# A nanobody against a Y3-like protein from Penicillium

A tryptophan sits in a strand of this target, with tyrosines and an arginine on neighbouring strands, giving a binder a surface both aromatic and polar. The target is a glycan binding protein Y3-like domain-containing protein from Penicillium, and the binder is a nanobody. All structures and binding effects here are computed predictions, with nothing measured in a laboratory.

Target: MQISHLFTALLAMGLVSATPTEEAQIEERSCSGGKKWGDNRNVAIDHAGRWCSGNGGSEGYRAGQTKYGCYNLQFGNNKAEFWIQRKATTGGSLTSSQCNAYMQEQINNCERGGSGERNGWYFRADVNAGRCS

Starting nanobody: QVQLQESGGGLVQPGGSLRLSCAASGSVSHKEFTGWYRQTPGNQRELVATIFHRDGTNYADSLKGRFTISRENAENTVYLQMNSLKPEDTAIYYCKYEKPRSPHKLYDYWGQGTQVTVSS

Co-folded model of the target and the binder:
Amino acid sequence: MQISHLFTALLAMGLVSATPTEEAQIEERSCSGGKKWGDNRNVAIDHAGRWCSGNGGSEGYRAGQTKYGCYNLQFGNNKAEFWIQRKATTGGSLTSSQCNAYMQEQINNCERGGSGERNGWYFRADVNAGRCS
Amino acid sequence: QVQLQESGGGLVQPGGSLRLSCAASGSVSHKEFTGWYRQTPGNQRELVATIFHRDGTNYADSLKGRFTISRENAENTVYLQMNSLKPEDTAIYYCKYEKPRSPHKLYDYWGQGTQVTVSS
């Protein structure tokens, strides 16, 4: 029995997600193979913050919608690519804080990037060779 | 430019199975999302499943366990295996490919659709 759906405890109090079955944060995590974040890890975290704060990663999603961000990294000829998808048949919305938490979870817990899902959301952060288009 | 060609739709009895195929050509990458959506008359297209690379799969919650999306390694073909089909699965199924258009925007390419009909 795996657990995954959740409350984010905020002093704001009204924003925690209910966990109806207390499966808590039912979460499938898949770490990528390939390049490591390496010295770029903190650069990627900073870029995830920018993406999630008014540059595409937060706010409203239509049912099934994917939003994407790409940022060139500091070290090597590498880039960070971010995806969040609303995987439900209904729309949803993410705060900047939720968006950041989702992205940082992948950047910090997967050496080479990765993906996860939670509460009707799919999210991915990858490190790849090359520059953003 | 991406061209998508769906196949595999048809008429099937409740409880039956179908396997849909989406062949993609043009400027495609396994590191871009491909997926299946479906549409009934008078409604918007709804998510069925998506795949990123070989194993970054995502499903509509209500379809998890009955439908499986997969991709062949050497091919630009994505499959949707549909099992335990029910009349409410009757719809036109569309393949979609999402391609980065700029650093923060995706462009959607769609196939022509394939009809799946589940009836007694």
């Amino acid at each position: 029995m795996q657990i995954s759906h959740l409350f984010t405890a905020l002093l704001a109090m009204g924003l925690v997600s209910a966990t109806p079955t207390e499966e808590a944060q039912i979460e499938e995590r898949s770490c990528s193979g390939g390049k490591k974040w390496g010295d770029n890890r903190n650069v990627a975290i900073d870029h995830a913050g920018r993406w999630c704060s008014g540059n595409g990663g937060s706010e409203g999603y239509r049912a099934g919608q994917t939003k994407y961000g790409c940022y060139n990294l500091q070290f090597g000829n590498n880039k960070a690519e971010f995806w969040i998808q609303r995987k439900a048949t209904t729309g949803g919305s993410l705060t900047s804080s939720q968006c950041n938490a989702y992205m940082q979870e992948q950047i910090n817990n997967c050496e080479r990037g990765g993906s996860g899902e939670r509460n009707g959301w799919y999210f991915r952060a990858d490190v790849n060779a090359g520059r953003c288009s | 430019q991406v061209q998508l060609q769906e196949s595999g739709g048809g008429l099937v009895q409740p409880g039956g199975s179908l396997r849909l195929s989406c062949a993609a050509s043009g400027s495609v990458s396994h590191k871009e999302f491909t997926g299946w959506y479906r549409q009934t008359p008078g409604n918007q297209r709804e998510l069925v499943a998506t795949i990123f690379h070989r194993d970054g799969t995502n499903y509509a919650d209500s379809l998890k366990g009955r439908f499986t999306i997969s991709r062949e390694n050497a091919e630009n073909t994505v499959y949707l295996q549909m099992n335990s089909l029910k009349p409410e699965d009757t719809a036109i199924y569309y393949c979609k490919y999402e391609k980065p258009r700029s650093p923060h925007k995706l462009y959607d390419y769609w196939g022509q659709g394939t009809q799946v009909t589940v009836s007694s």

Numbering is sequential along each chain and follows no antibody scheme. Initially, the binder's F33 and F52 lie against that tryptophan, target W83, while CDR3 runs along target T66 to Y71. Each round alters the baseline, the best design so far.

## Round 1: T50I+H104N+L106I

The T50I+H104N+L106I mutant shows greatly diminished predicted binding, with no reliable pose. In the baseline, CDR2's T50 hydrogen-bonds to target Q85, while in CDR3, H104 rests on target G69 and Y71, and L106 on T66 and Y68. Isoleucine removes T50's hydroxyl, but the three effects cannot be separated.

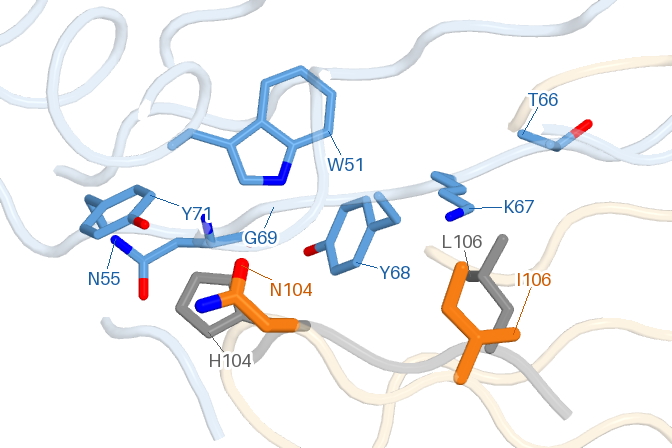
H104N and L106I near target Y68, G69 and Y71, with old side chains gray, new ones orange and target residues blue. These views use one predicted model apiece and draw its polar contacts as dashes; only those that persist from model to model count as bonds in the text.

## Round 2: N58K+P100T+L106W

If the binder takes on N58K+P100T+L106W, its engagement is expected to be severely impaired. No dependable pose emerges. CDR2's N58 normally bonds to target Q85 and touches K87 and Y122, and CDR3's P100 leans on target Y68. Charge repulsion from K87, a looser loop or tryptophan's bulk could each contribute.

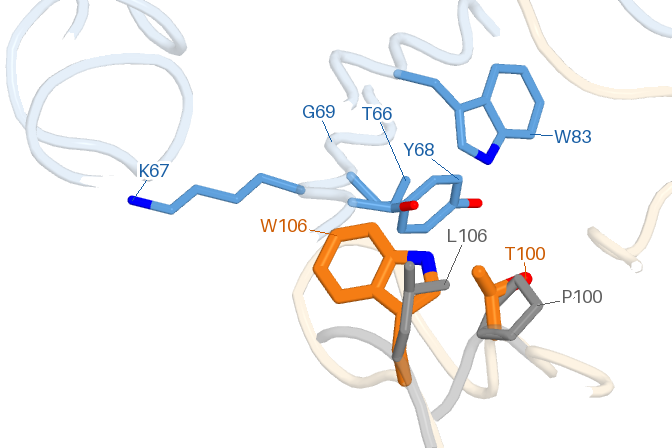
L106W and P100T, laid onto the earlier pose, near target T66, Y68 and W83.

## Round 3: F52E

For F52E, the predicted direction of binding is downward. The CDR2 phenylalanine lies against target W83 and R124. Glutamate forms a salt bridge with R124 and a hydrogen bond to Y122, and binder R54 gains a bond to target S32, but this position loses W83. The polar gains apparently cannot repay the lost aromatic packing.

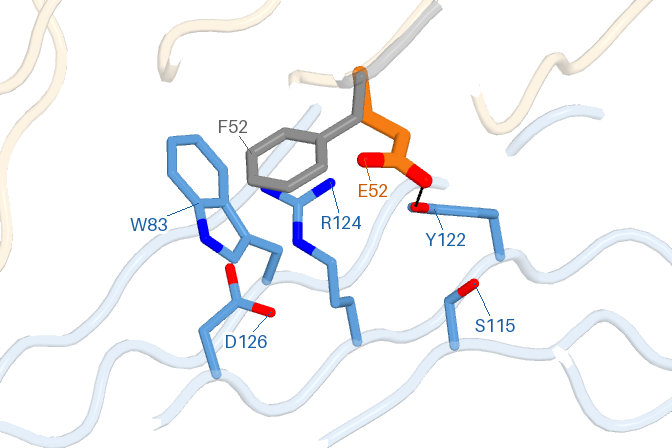
F52E beside target W83, Y122 and R124.

## Round 4: F52M+Y59Q+P100Y

Against the baseline, F52M+Y59Q+P100Y is computed to be far worse. The substitutions replace the ring on target W83, the proline on Y68 and a CDR2 tyrosine that only grazes target K87. Without a trustworthy pose, I cannot apportion the damage.

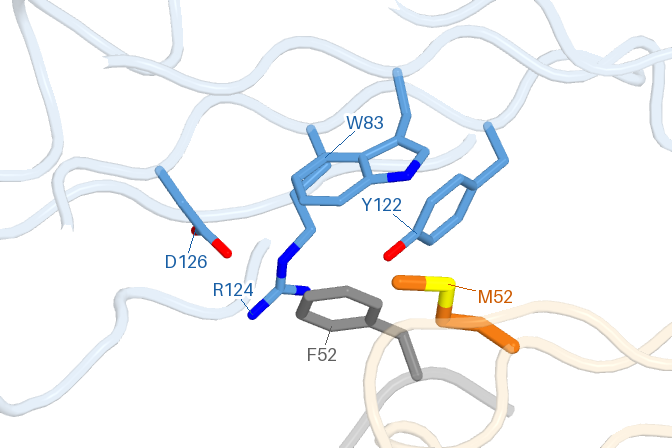
F52M beside target W83 and R124.

## Round 5: T50D

With T50D in place, predicted binding falls sharply. Threonine bonds to target Q85, whereas the aspartate variant cannot be placed with confidence. Aspartate can accept hydrogen bonds, but its charge and shape probably suit this spot poorly.

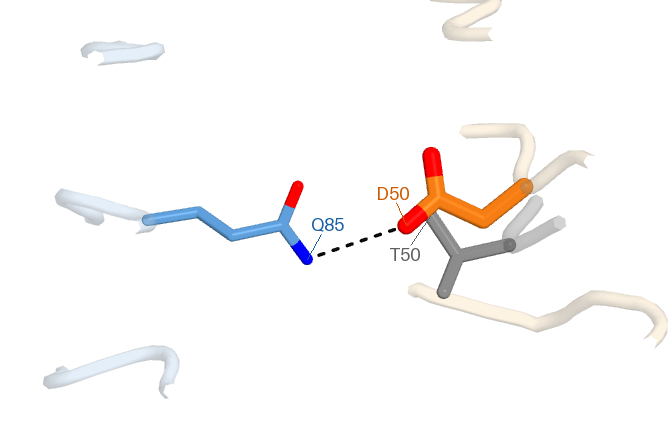
T50D near target Q85.

## Round 6: H104D

The binder with H104D is a weaker predicted hit than the baseline. Histidine's contacts with target G69 and Y71 give way to a glancing touch on Y68. A short carboxylate seems a poor cover for a glycine and an aromatic ring.

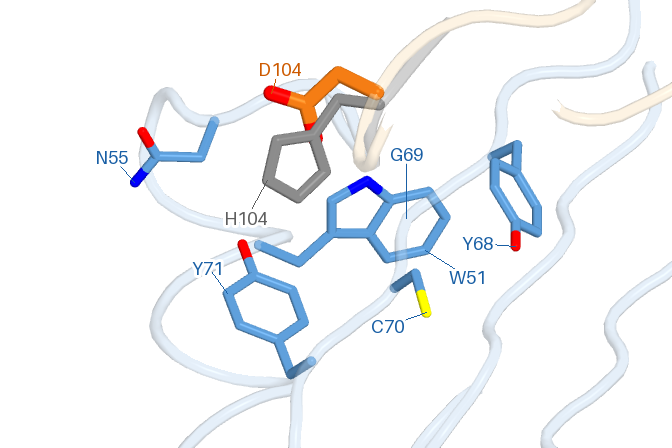
H104D near target Y68, G69 and Y71.

## Round 7: H104F

The H104F mutant shows enhanced predicted binding and becomes the baseline. Phenylalanine keeps the contacts with target G69 and Y71 and also reaches W51, in a helix. Taken with the aspartate result, this suggests the patch rewards a broad, nonpolar ring.

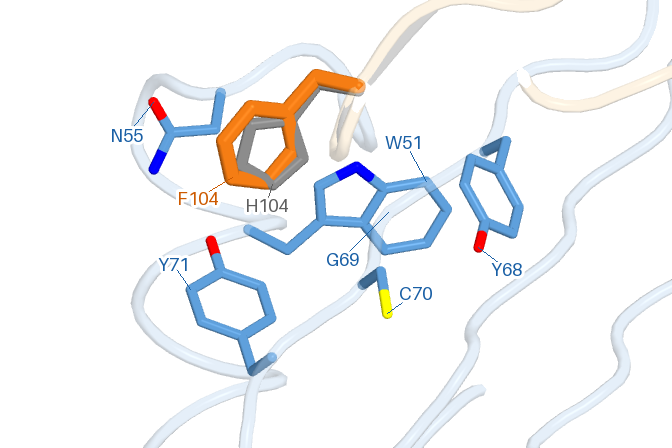
H104F near target W51, G69 and Y71.

## Round 8: L106F

If the binder takes on L106F, its modelled engagement is badly impaired, and no credible pose remains. In this baseline, leucine nestles among target T66, Y68 and W83. A rigid ring may simply not fit there.

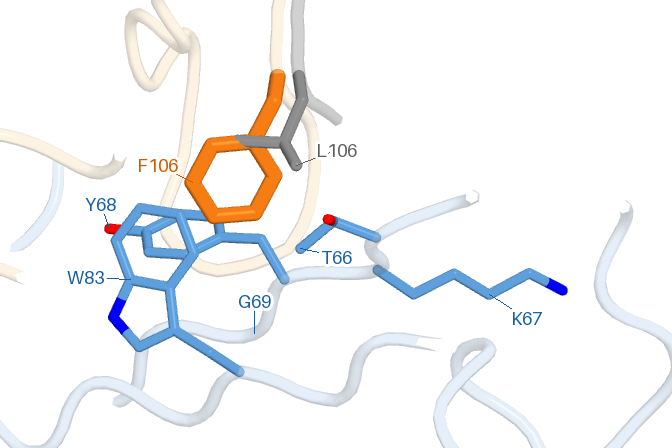
L106F, laid onto the earlier pose, near target T66, Y68 and W83.

## Round 9: T50N+F52L+N58Y

For T50N+F52L+N58Y, predicted binding heads steeply downward. The pose is too uncertain to read. The original CDR2 residues hold much of the site: T50 bonds to target Q85, N58 to Q85 and K87, and F52 covers W83, R124 and D126. No one substitution can be singled out.

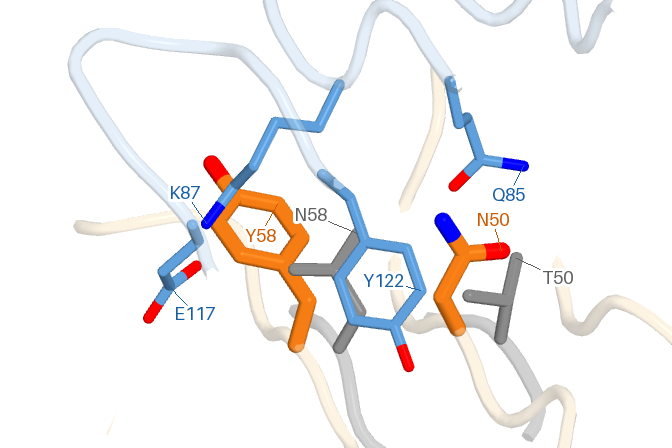
N58Y and T50N, laid onto the earlier pose, near target Q85, K87 and Y122.

## Round 10: T50Q

Compared with the baseline, T50Q is predicted to be far worse. Glutamine loses the bond to target Q85, merely brushing it and T66, and the pose shifts. Binder F52, H53 and R54 find new contacts, but K31 loses target N128, F33 loses Y122 and E98 loses its bond to T66. Since aspartate also fares badly, I infer that polarity is insufficient and threonine's compact, neutral shape matters.

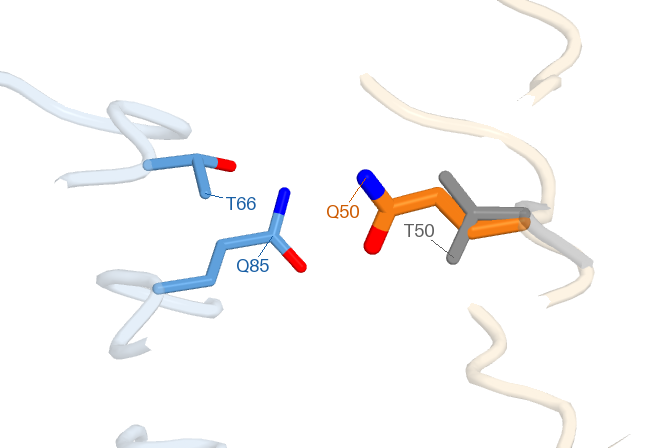
T50Q near target T66 and Q85, with the old binder laid onto the new pose.

## Round 11: L106M

With L106M in place, computed binding drops steeply. Methionine retains target Y68 but lets go of T66 and W83, and binder K31 loses its bond to target N128. Both methionine and phenylalanine are hydrophobic, so leucine's branched shape is probably what counts.

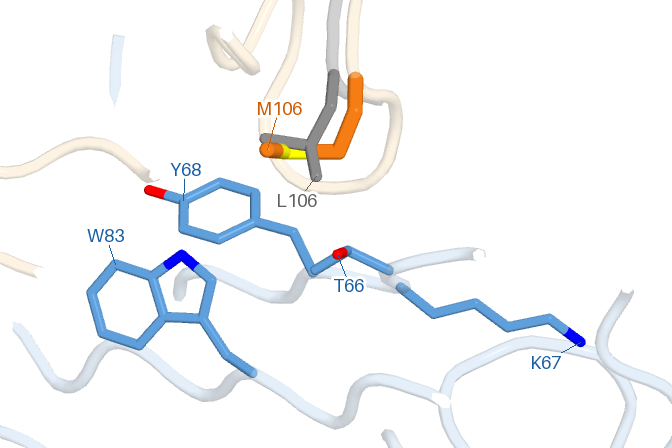
L106M near target T66, Y68 and W83.

## Round 12: N58T+E98L+P103R

The binder with N58T+E98L+P103R is a stronger predicted hit, and all three substitutions join H104F in the baseline. T58 keeps target Q85 and Y122 but gives up K87. In CDR3, L98 trades a hydrogen bond to target T66 for nonpolar contact with it. R103 loses proline's contact with target S133 but keeps the backbone-to-backbone bond with C70. Removing a charge beside T66 might help, though no variant isolates the cause.

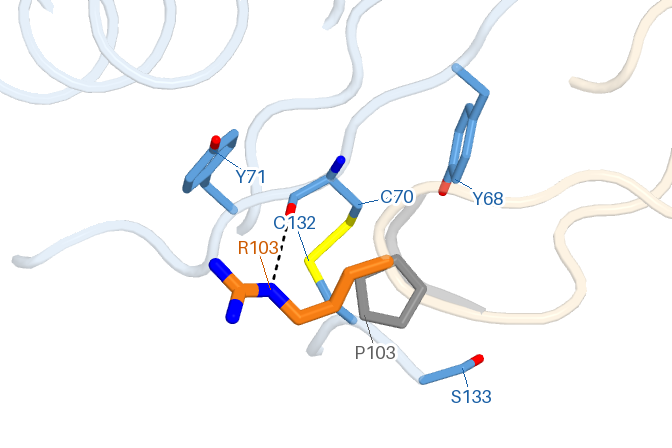
P103R near target C70 and S133.

## Round 13: R101S

The R101S mutant leaves predicted binding essentially preserved and is not carried forward. This CDR3 arginine only skims target S133, and serine makes no lasting contact. Binder T58 gains target K87 while F33 loses R124. The position looks peripheral.

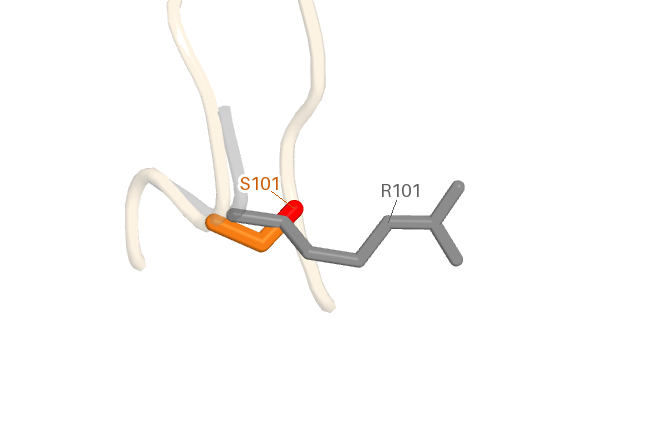
R101S, with no target residue close enough to draw.

## Round 14: D55G

If the binder takes on D55G, its predicted engagement is severely impaired. Neither residue at this CDR2 position holds the target, so direct contacts do not explain the result. Elsewhere, binder K31 loses target N128 and F33 loses Y122 and R124, while F52 gains Y122 and R54 bonds to the backbone of target G33 and R112. Perhaps glycine loosens a loop that aspartate keeps in shape.

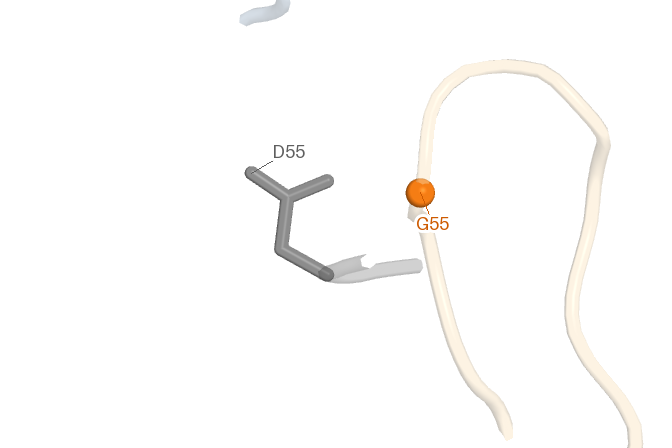
D55G, with no target residue close enough to draw.

## Round 15: F33L

For F33L, predicted binding stays about level, and the baseline keeps phenylalanine. The CDR1 ring contacts target W83, Y122 and R124, whereas leucine settles against T66, and binder P100 also loses W83. The contacts do not explain why this costs so little.

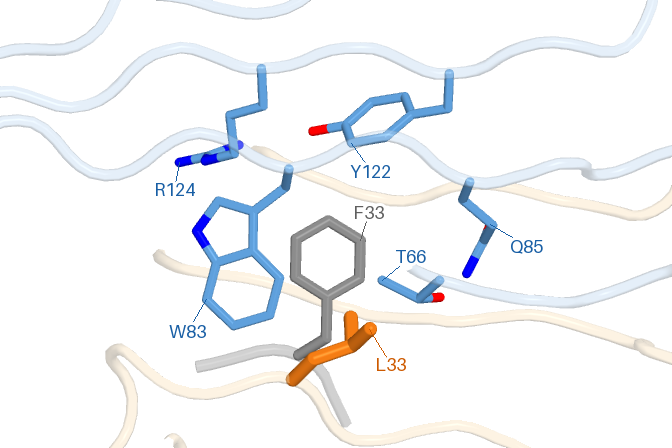
F33L near target T66, W83, Y122 and R124.

## What this target wants

The best design carries N58T+E98L+P103R+H104F. It is predicted to bind far better than the start, with moderate confidence in the modelled interface.

Final nanobody: QVQLQESGGGLVQPGGSLRLSCAASGSVSHKEFTGWYRQTPGNQRELVATIFHRDGTTYADSLKGRFTISRENAENTVYLQMNSLKPEDTAIYYCKYLKPRSRFKLYDYWGQGTQVTVSS

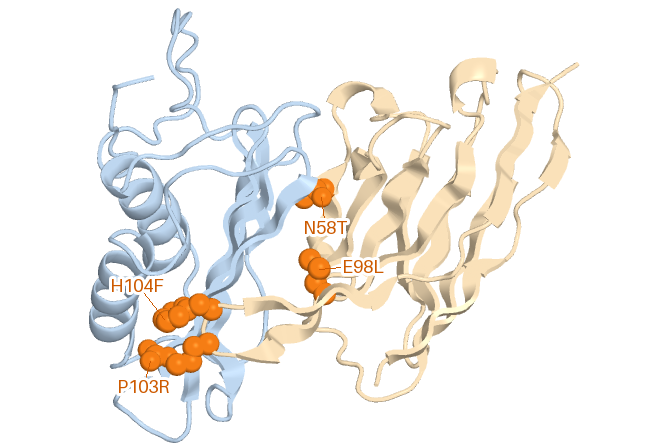
The final complex, with the target pale blue, the binder pale orange and side chains that differ from the start as orange spheres.

The predictions favor nonpolar cover over the target's aromatic residues. That means phenylalanine at binder position 104, against target W51, N55, G69 and Y71; phenylalanine at 52, against W83, R124 and D126; and leucine at 106, among T66, Y68 and W83. Binder P100 adds contact with Y68 and W83, while position 33 accepts phenylalanine or leucine.

Polar contacts complete the model: binder K31 with target N128, Y37 with the G64 backbone, T58 with Q85, D61 with K87, K64 with E28, and the backbone of R103 with that of C70. T58, L98 and R103 are supported only as a set, and position 101 tolerates serine.

The predictions also favor keeping binder T50, although its bond to target Q85 is not among the final contacts, and binder D55, although it makes no steady contact. They argue against acidic side chains at 50, 52 or 104, glutamine at 50, glycine at 55, and phenylalanine or methionine at 106.